# A nanobody against an outer-membrane lipoprotein carrier protein

Target, the *Aestuariicella* carrier protein (possibly one domain): MKNIRMLALTVLTVWWGACASNAFAASAAEKLTEQLAPLTAITGRFTQIQKDAEGDVFSRSSGTFTMQRPGMLRWETLEPFPQLLVTDGNKIWLYDEDLEQVTISSVDEQLNQTPAIIFSGELKQIKQQFDVYTKDGARFSLKPKGSGEVYQRLDIEFENNLIKRMMILDGFGQTTEFALTDVTATAVKPLSHFQFQAPQGTDVLVHE

Starting nanobody: EVQLVESGGGLVQAGGSLRLSCVASGIDIDFSQLAWYRQPPGNERDWVATIFRDYIKYADSVKGRFTVSRDNAKNTLYLQMNSLEPEDTATYYCWDEFFKIWGQGTLVTVSS

Predicted complex (target, then binder):
């Protein structure tokens, strides 16, 4: 009997699976998360343009912002009308100085009206909530996976590893476009910088 | 990967019609800002039309003769060209405004 015949074995199948795994699978969402990860505390200026479904501009504004992880944002509109959007990651304050009114709501992706959704949400949730697309690793389009979302598309463009532009397309075909300038790293701010204390005489509205 | 592929070009007599297609992959065409451009022989690319959701705009030179439409099920953008003239001879390109990408182009030749 030939003892050698049982040697013929089984060795060749194992290494195939290892070679085929995920070396090519850096997803657009993973690339986006890698671009966002270093942006832990930044400040800058913005211009904002809103267009209706016909492409006609109906609002222009500008101001400053500070973003700080986890989930903190101060977004101050200076022109044409002073407004302050600030969140500490748990509550959102929207203050309209001219109306002397502040609206307080809990953090909810359905209520985000600015790019705060990218900075205030967990980076892990980006992968879970969006289909993410890219061509060049610098421009990303995010499509919500759910059918009841407030917006239909979110675009983010990076330049020099900083956010340069963003766009939000809502369900009515309106777009909000942001151009960010003078973006730089900043010192970590105290939590109070991302909270709001209403001036005397301010109407306070609480939304659940 | 985001990609655009045009097709449907060819030779047509003046006064004729032709429909171009642009098949997109890696994006949802319904939520993309897309455009048609054309490049006449020996010239620069000229804007033809833009579509984004319900917003559609045409260059004056093609208004009333060309129509842009989408088929979301096929993720395809169309350019219907009617009443073609020899000056419509060009390579036609599909363009995505956000990703800054072109298709390969499709040649349209209008003979007199």
């Amino acid at each position: 009997m030939k003892n050698i015949r049982m040697l013929a074995l089984t060795v060749l199948t194992v290494w195939w699976g290892a070679c085929a795994s995920n070396a090519f699978a850096a997803s657009a969402a993973e690339k986006l998360t890698e671009q966002l990860a270093p942006l832990t505390a930044i400040t800058g200026r913005f211009t904002q343009i809103q267009k209706d479904a016909e492409g006609d501009v109906f609002s222009r504004s500008s101001g400053t912002f500070t973003m700080q992880r986890p989930g903190m944002l101060r977004w101050e509109t200076l022109e044409p009308f002073p407004q302050l959007l600030v969140t500490d990651g748990n509550k959102i304050w929207l203050y309209d100085e001219d109306l002397e009114q502040v609206t307080i709501s809990s953090v909810d992706e359905q209520l985000n009206q600015t790019p705060a959704i990218i900075f205030s949400g967990e980076l892990k949730q980006i992968k879970q909530q969006f289909d993410v697309y890219t061509k060049d690793g610098a421009r990303f389009s995010l499509k919500p996976k759910g059918s009841g979302e407030v917006y239909q598309r979110l675009d983010i463009e990076f330049e020099n590893n900083l956010i340069k532009r963003m766009m939000i397309l809502d369900g009515f075909g309106q777009t909000t476009e942001f151009a960010l300038t003078d973006v730089t790293a900043t010192a970590v701010k105290p939590l109070s910088h991302f909270q709001f204390q209403a001036p005397q005489g301010t109407d306070v509205l609480v939304h659940e | 990967e985001v990609q655009l592929v045009e097709s449907g070009g060819g030779l047509v007599q003046a006064g004729g019609s032709l429909r171009l297609s642009c098949v997109a992959s890696g994006i949802d065409i319904d939520f993309s800002q897309l455009a048609w451009y054309r490049q006449p022989p020996g010239n620069e690319r000229d804007w033809v039309a833009t579509i984004f959701r319900d917003y559609i705009k045409y260059a004056d030179s093609v208004k009333g003769r060309f129509t842009v439409s989408r088929d979301n099920a096929k993720n395809t953008l169309y350019l219907q060209m009617n009443s073609l003239e020899p000056e419509d001879t060009a390579t036609y390109y599909c363009w995505d405004e956000f990703f800054k990408i072109w298709g390969q182009g499709t040649l349209v030749t209008v003979s007199s």

The site is a β-sheet face with adjoining loops, mixing charged side chains such as Lys143 and Arg153 with Tyr133 and Leu169. Every structure and binding outcome here is computed, not measured.

Numbering is sequential along each chain, with no antibody scheme. Residues above 112 are the target's, and lower ones are the binder's unless stated. Each candidate is built on and compared with the incumbent, the best design so far.

## 1. D28Y + F99Y

After D28Y + F99Y, the binder is predicted to bind far more loosely, and no reliable pose emerges. Tyrosine cannot keep the salt bridge from CDR1's Asp28 to Lys143. It also adds a hydroxyl to CDR3's Phe99, which lies against Tyr133, Thr134, Arg139 and Ser141. Either could be costly, and the start remains the incumbent.

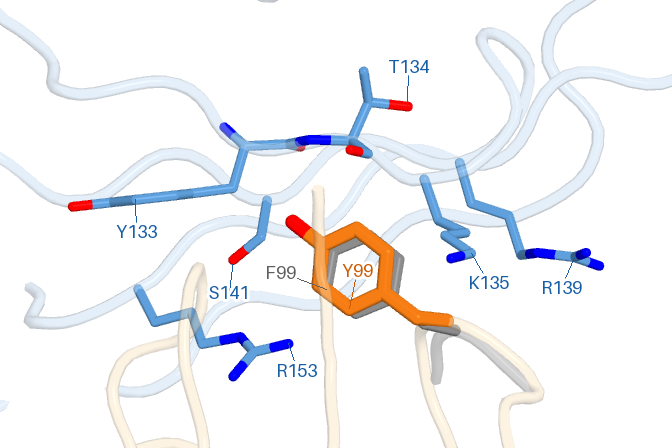
F99Y laid onto the earlier pose near Tyr133, Arg139 and Ser141, with the old side chain gray, the new one orange and target residues blue. Here and below, any dashes link polar atoms that lie close in one sampled model; the description keeps to bonds found in a majority of the models.

## 2. F31I + Y55F

With F31I + Y55F, the predicted hold on the target is essentially unchanged. In CDR1, Ile31 loses touch with Gln152 but keeps Lys143, Leu169 and the backbone hydrogen bond to Arg153. In CDR2, Phe55 rests on target Glu54 as tyrosine did, suggesting that the hydroxyl adds little. Neither mutation is kept.

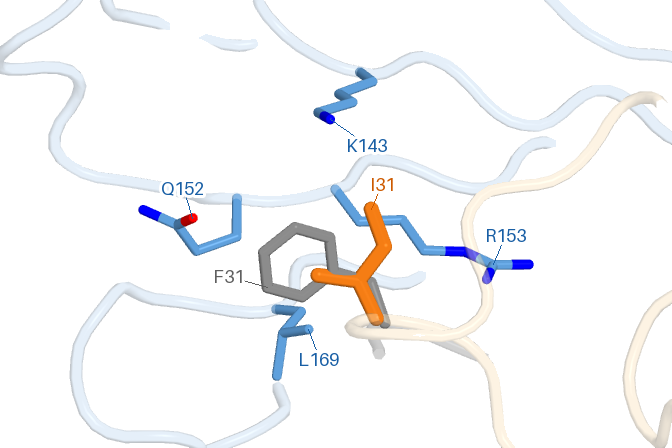
F31I beside Lys143, Gln152, Arg153 and Leu169.

## 3. Y55T + F99D

The Y55T + F99D variant is predicted to bind much less strongly than the incumbent, with an uncertain pose. Threonine removes the ring lying on target Glu54, while aspartate replaces Phe99's broad packing surface with a small charged group. Both plausibly sacrifice packing, and the candidate is dropped.

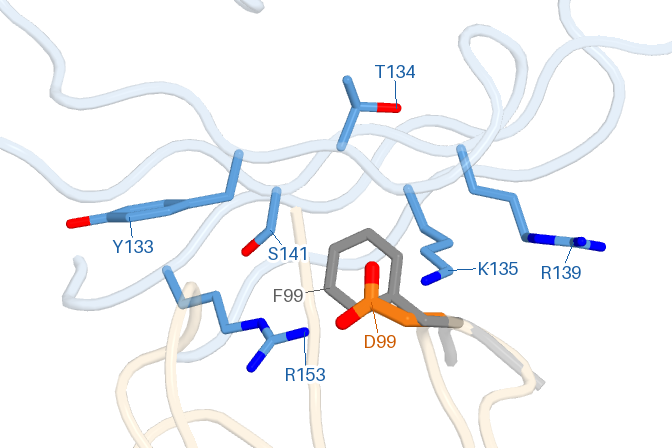
F99D laid onto the earlier pose near Tyr133, Arg139 and Ser141.

## 4. F31I + Y55Q

After F31I + Y55Q, the binder is predicted to bind more tightly. Ile31 keeps the contacts Phe31 made. Where Tyr55 only leaned on target Glu54, Gln55 lies along target Ala53, Glu54 and Gly55 and hydrogen-bonds to the Ala53 backbone. Binder Arg53 also gains a hydrogen bond to Gln152.

Candidate 2 differs only at position 55, so glutamine outperforms phenylalanine here, probably because its flexible amide suits an exposed loop backbone. This becomes the incumbent.

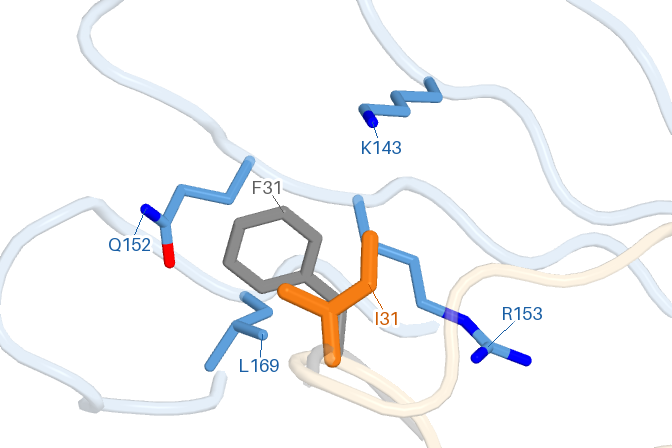
F31I among Lys143, Gln152, Arg153 and Leu169.

## 5. R53F + F98Y

With R53F + F98Y, the predicted hold loosens sharply, leaving no trustworthy pose. Phenylalanine at CDR2 position 53 cannot make arginine's hydrogen bond to Gln152. In CDR3, tyrosine lengthens Phe98, which already sits against Arg139, Phe140 and Asp155. A lost bond or crowding could be responsible, and the incumbent stands.

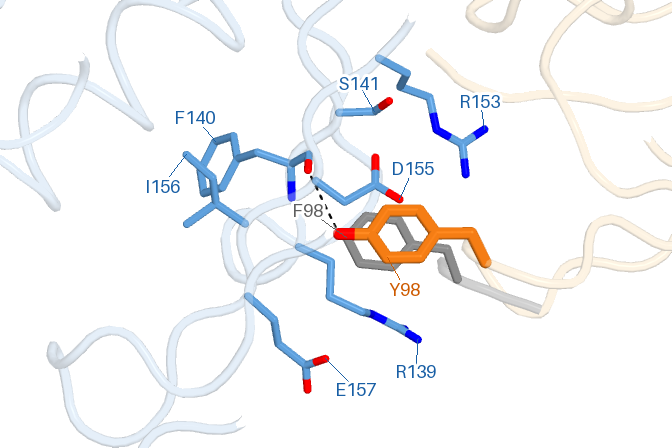
F98Y beside Arg139, Phe140 and Asp155.

## 6. F98G + I101M

The F98G + I101M variant is modelled as binding more strongly than the incumbent. Gly98 gives up the ring's packing and trades a backbone hydrogen bond to Arg139 for one to Arg165. Met101, also in CDR3, rests on Lys135 as isoleucine did.

The pose shifts. Phe52 leaves Thr175 for Phe172 and Gly173, and Gln55 bonds to the Phe172 backbone. Ile31 loses Leu169 and its backbone bond to Arg153. Removing the ring may let CDR3 settle differently, although methionine's share cannot be separated. Both mutations are carried forward.

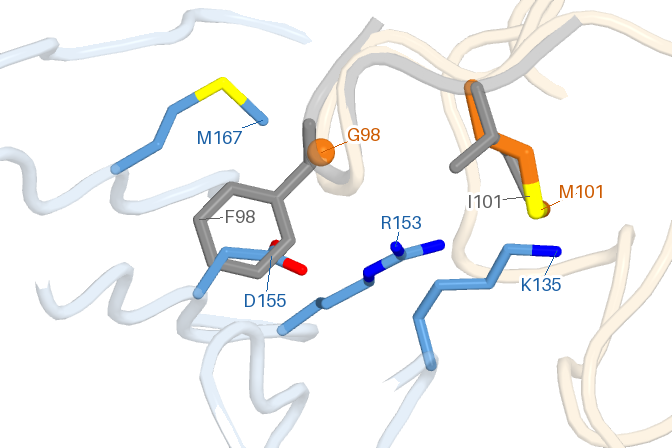
F98G + I101M near Lys135, Arg153, Asp155 and Met167, with the old binder laid onto the new pose.

## 7. D28Y + F99L

After D28Y + F99L, binding is expected to be much weaker, and the pose is unresolved. The Lys143 salt bridge is again removed. Phe99 now also touches Lys135, Phe140 and Arg153, and its backbone bonds to Arg139. Leucine is hydrophobic but may not fill that space as a flat ring does. Neither mutation is kept.

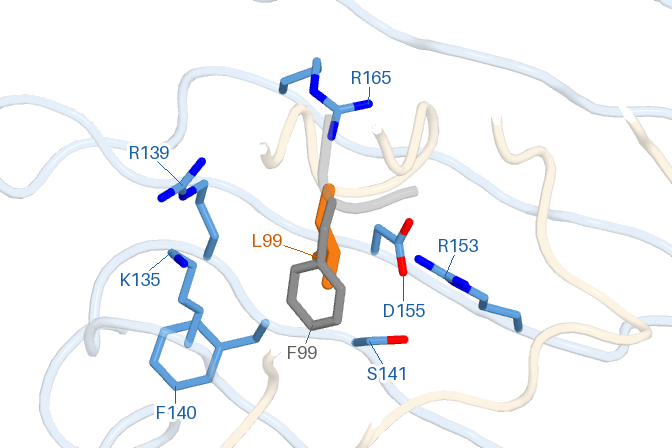
F99L beside Arg139, Phe140, Ser141 and Arg153.

## 8. S32N + F99Y

With S32N + F99Y, the computed hold weakens greatly, without a dependable pose. CDR1's Ser32 hydrogen-bonds to Arg153, and the longer asparagine may not reproduce that geometry. Tyr99 would have to fit a hydroxyl into closely packed surroundings. The incumbent stays.

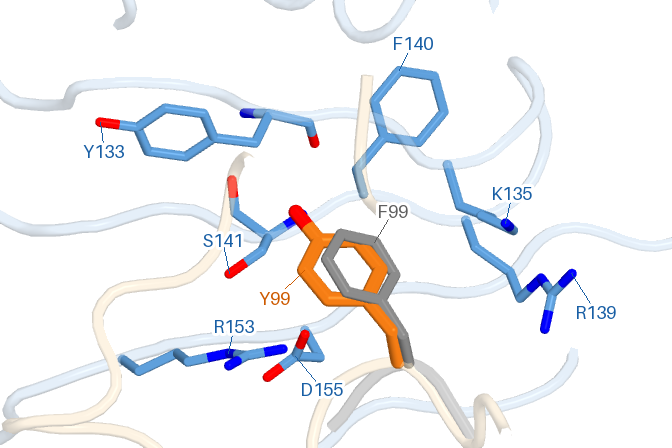
F99Y laid onto the earlier pose near Tyr133, Phe140 and Arg153.

## 9. G26P + D96N

The G26P + D96N variant is expected to bind far less strongly than the incumbent, and cannot be placed reliably. Proline stiffens CDR1 where Gly26 only grazes Tyr133. In CDR3, asparagine keeps Asp96's shape but removes the charge behind its salt bridge to Arg153, a plausible cause. The pair is discarded.

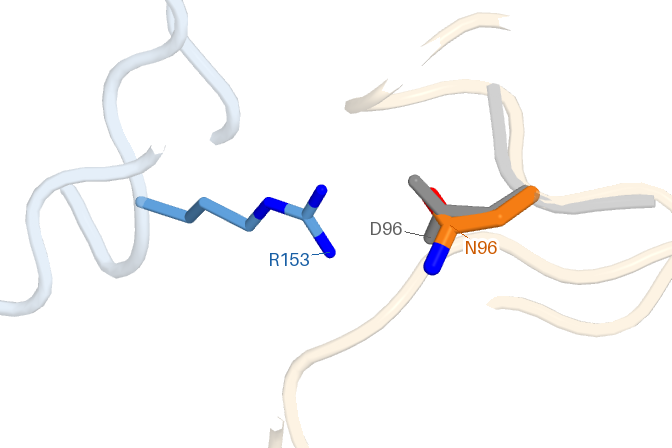
D96N laid onto the earlier pose beside Arg153.

## 10. S32R + F99Y

After S32R + F99Y, the binder is predicted to bind much more loosely, with no clear pose. Arginine puts a long, positive side chain where serine bonded to the positive Arg153. Repulsion is plausible, but the hydroxyl added to Phe99 confounds that reading. The candidate is dropped.

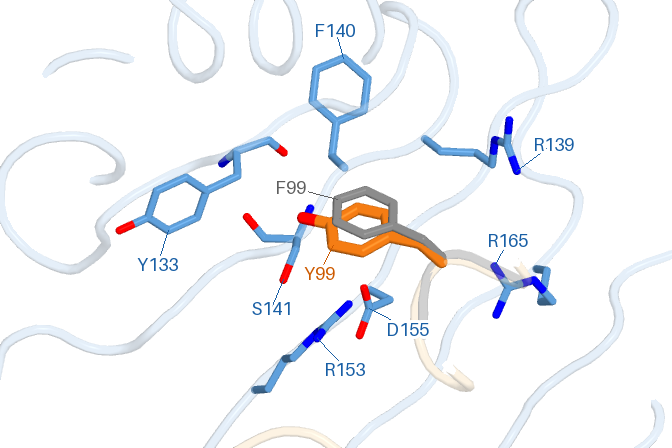
F99Y laid onto the earlier pose near Arg139, Ser141 and Arg153.

## 11. G98D + K100Y

With G98D + K100Y, the predicted hold loosens markedly, and no pose is convincing. Aspartate adds bulk and charge where Gly98's backbone meets Arg165. Tyrosine relieves the like-charge contact between CDR3's Lys100 and Arg165, but forfeits a salt bridge to Glu177. Any relief appears outweighed, so the incumbent stands.

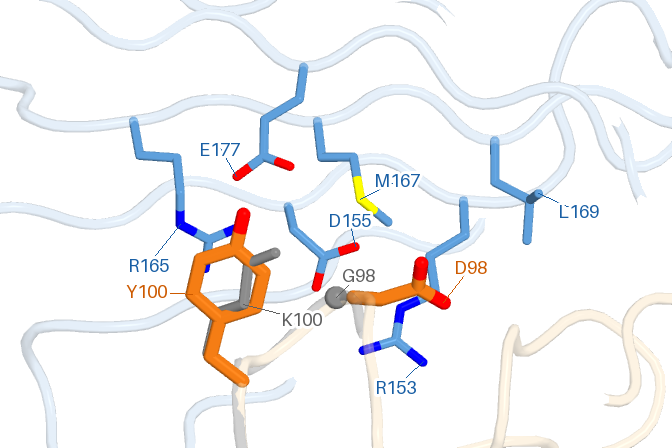
G98D + K100Y laid onto the earlier pose near Asp155, Arg165 and Glu177.

## 12. G26P + D28Q

It seems from the prediction that the G26P + D28Q variant binds more strongly than the incumbent. Pro26 packs against Tyr133, which glycine only brushed, and Gln28 replaces the Lys143 salt bridge with a hydrogen bond. Ile27 gains contact with Tyr133 and Arg153. Framework Val2 leaves Lys135 and forms a backbone-to-backbone hydrogen bond with Thr134.

Proline may hold CDR1 in a shape suited to the sheet, though neither mutation is isolated. Its tolerance here points to D96N as the likelier problem in candidate 9. This is the new incumbent.

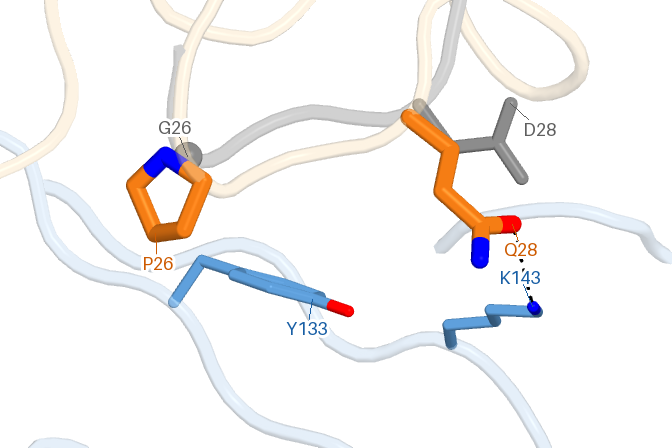
G26P + D28Q beside Tyr133 and Lys143.

## 13. P26I + S32Y

After P26I + S32Y, computed binding is far weaker, with no credible pose. Isoleucine lacks the backbone constraint of the proline lying on Tyr133. Tyrosine carries its hydroxyl much farther out than serine, probably disrupting the bond to Arg153. Neither mutation is kept.

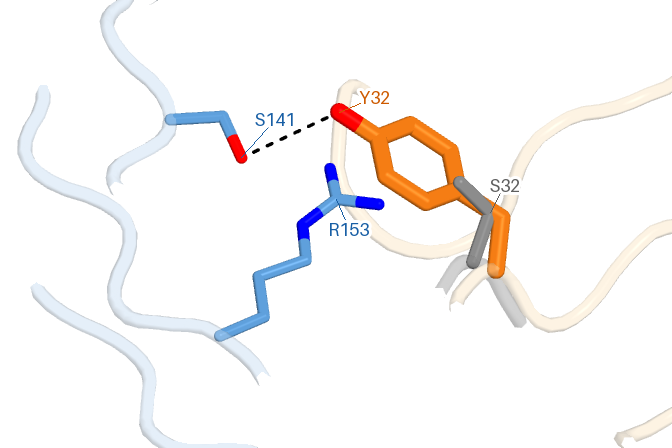
S32Y beside Ser141 and Arg153.

## 14. K57F + F99D

With K57F + F99D, the modelled hold loosens greatly, and the placement is uncertain. CDR2's Lys57 bonds to the backbone of target Glu54 and forms a salt bridge with target Asp56. A phenyl ring can do neither, and Asp99 again removes CDR3's aromatic packing. The incumbent stays.

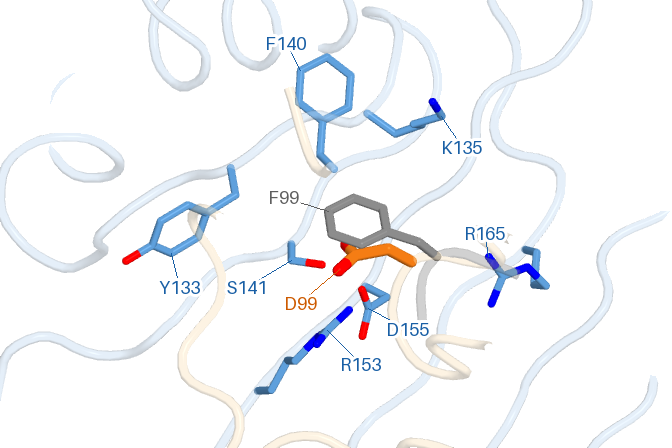
F99D laid onto the earlier pose near Tyr133, Phe140 and Arg153.

## 15. E97I + G98K

The E97I + G98K variant is predicted to bind much less strongly than the incumbent, and yields no reliable pose. CDR3's Glu97 touches Met167 and sits near the like-charged Glu177, so isoleucine looks chemically reasonable. Lysine, however, adds a long positive side chain near Arg165 and may be too large for glycine's place. The pair is discarded without the effects being separated.

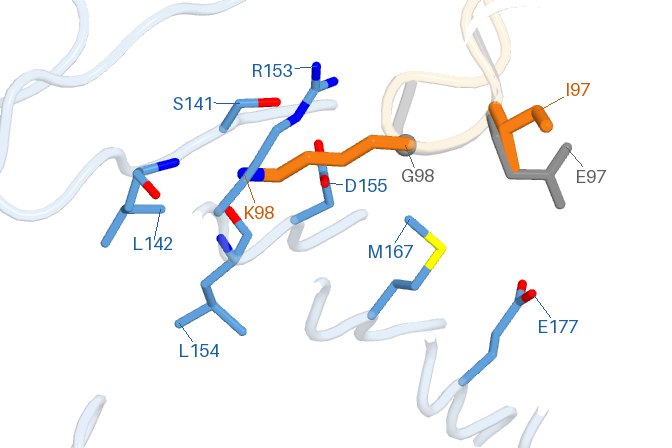
E97I + G98K laid onto the earlier pose near Arg153, Asp155, Met167 and Glu177.

## 16. S32D + F99Y

After S32D + F99Y, the binder is expected to bind far more loosely, and its pose is unsettled. Aspartate could in principle pair with Arg153, but Asp96 already does, and the space may suit only serine. Tyr99 recurs with yet another partner, which casts suspicion on its hydroxyl without isolating it. The incumbent stands.

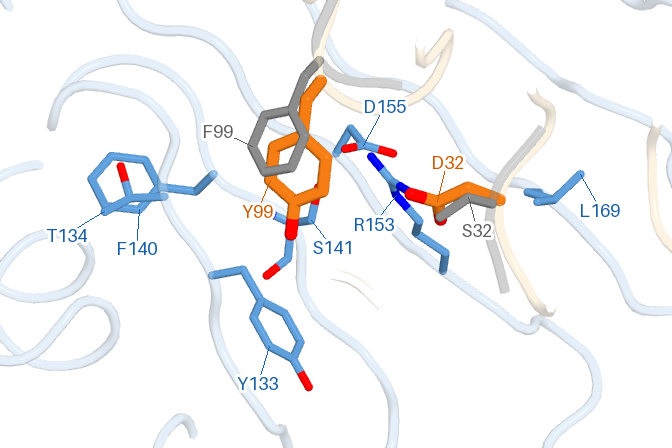
S32D + F99Y laid onto the earlier pose near Tyr133, Ser141 and Arg153.

## 17. S32N + D96A

With S32N + D96A, the expected hold weakens sharply, again without a dependable pose. Alanine removes the salt bridge to Arg153, while asparagine alters that residue's hydrogen-bond partner. Disturbing both probably leaves Arg153 poorly matched, and the candidate is dropped.

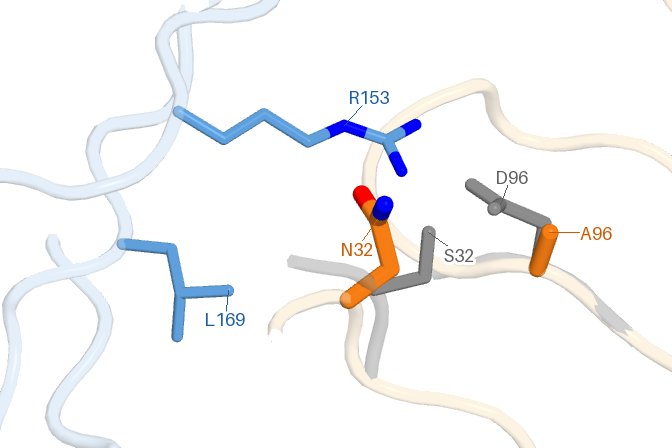
S32N + D96A laid onto the earlier pose beside Arg153 and Leu169.

## The final design

Candidate 12 is the overall best, carrying G26P + D28Q + F31I + Y55Q + F98G + I101M. It is predicted to bind far more strongly than the start, with a confidently modelled interface.

Final sequence: EVQLVESGGGLVQAGGSLRLSCVASPIQIDISQLAWYRQPPGNERDWVATIFRDQIKYADSVKGRFTVSRDNAKNTLYLQMNSLEPEDTATYYCWDEGFKMWGQGTLVTVSS

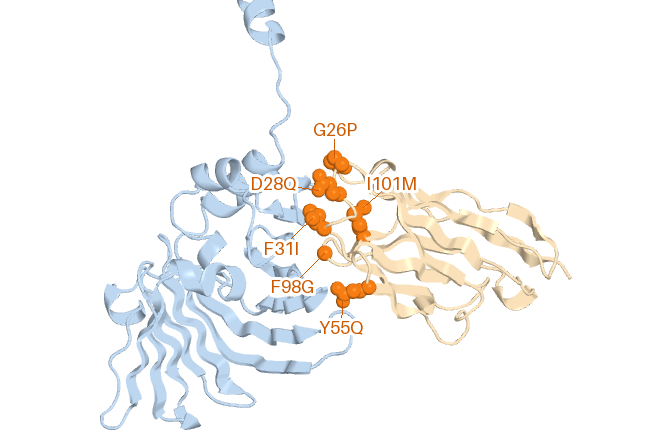
The final complex, with the target pale blue, the binder pale orange and side chains differing from the start as orange spheres.

## What the target wants

The predictions favor phenylalanine at binder position 99, packed between Tyr133, Arg139, Phe140 and Arg153, with small, polar Ser32 and acidic Asp96 engaging Arg153. Every candidate altering one of these fares far worse, though always with a second mutation present.

Around this core, they favor Pro26 and Ile27 against Tyr133, a hydrogen-bonding side chain at 28 for Lys143, and hydrophobic Ile31 and Met101 against Lys143 and Lys135. In CDR2, Phe52 covers Leu169, Arg53 bonds to Gln152, and Gln55 offers an amide to loop backbone. Glycine suits position 98, while Lys57 and Lys100 supply positive charge for target Asp56 and Glu177.

The models argue against replacing Phe99, even with tyrosine, enlarging Ser32, neutralizing Asp96, putting charged side chains at 98, or swapping the polar contacts at 28, 53, 57 and 100 for aromatic rings.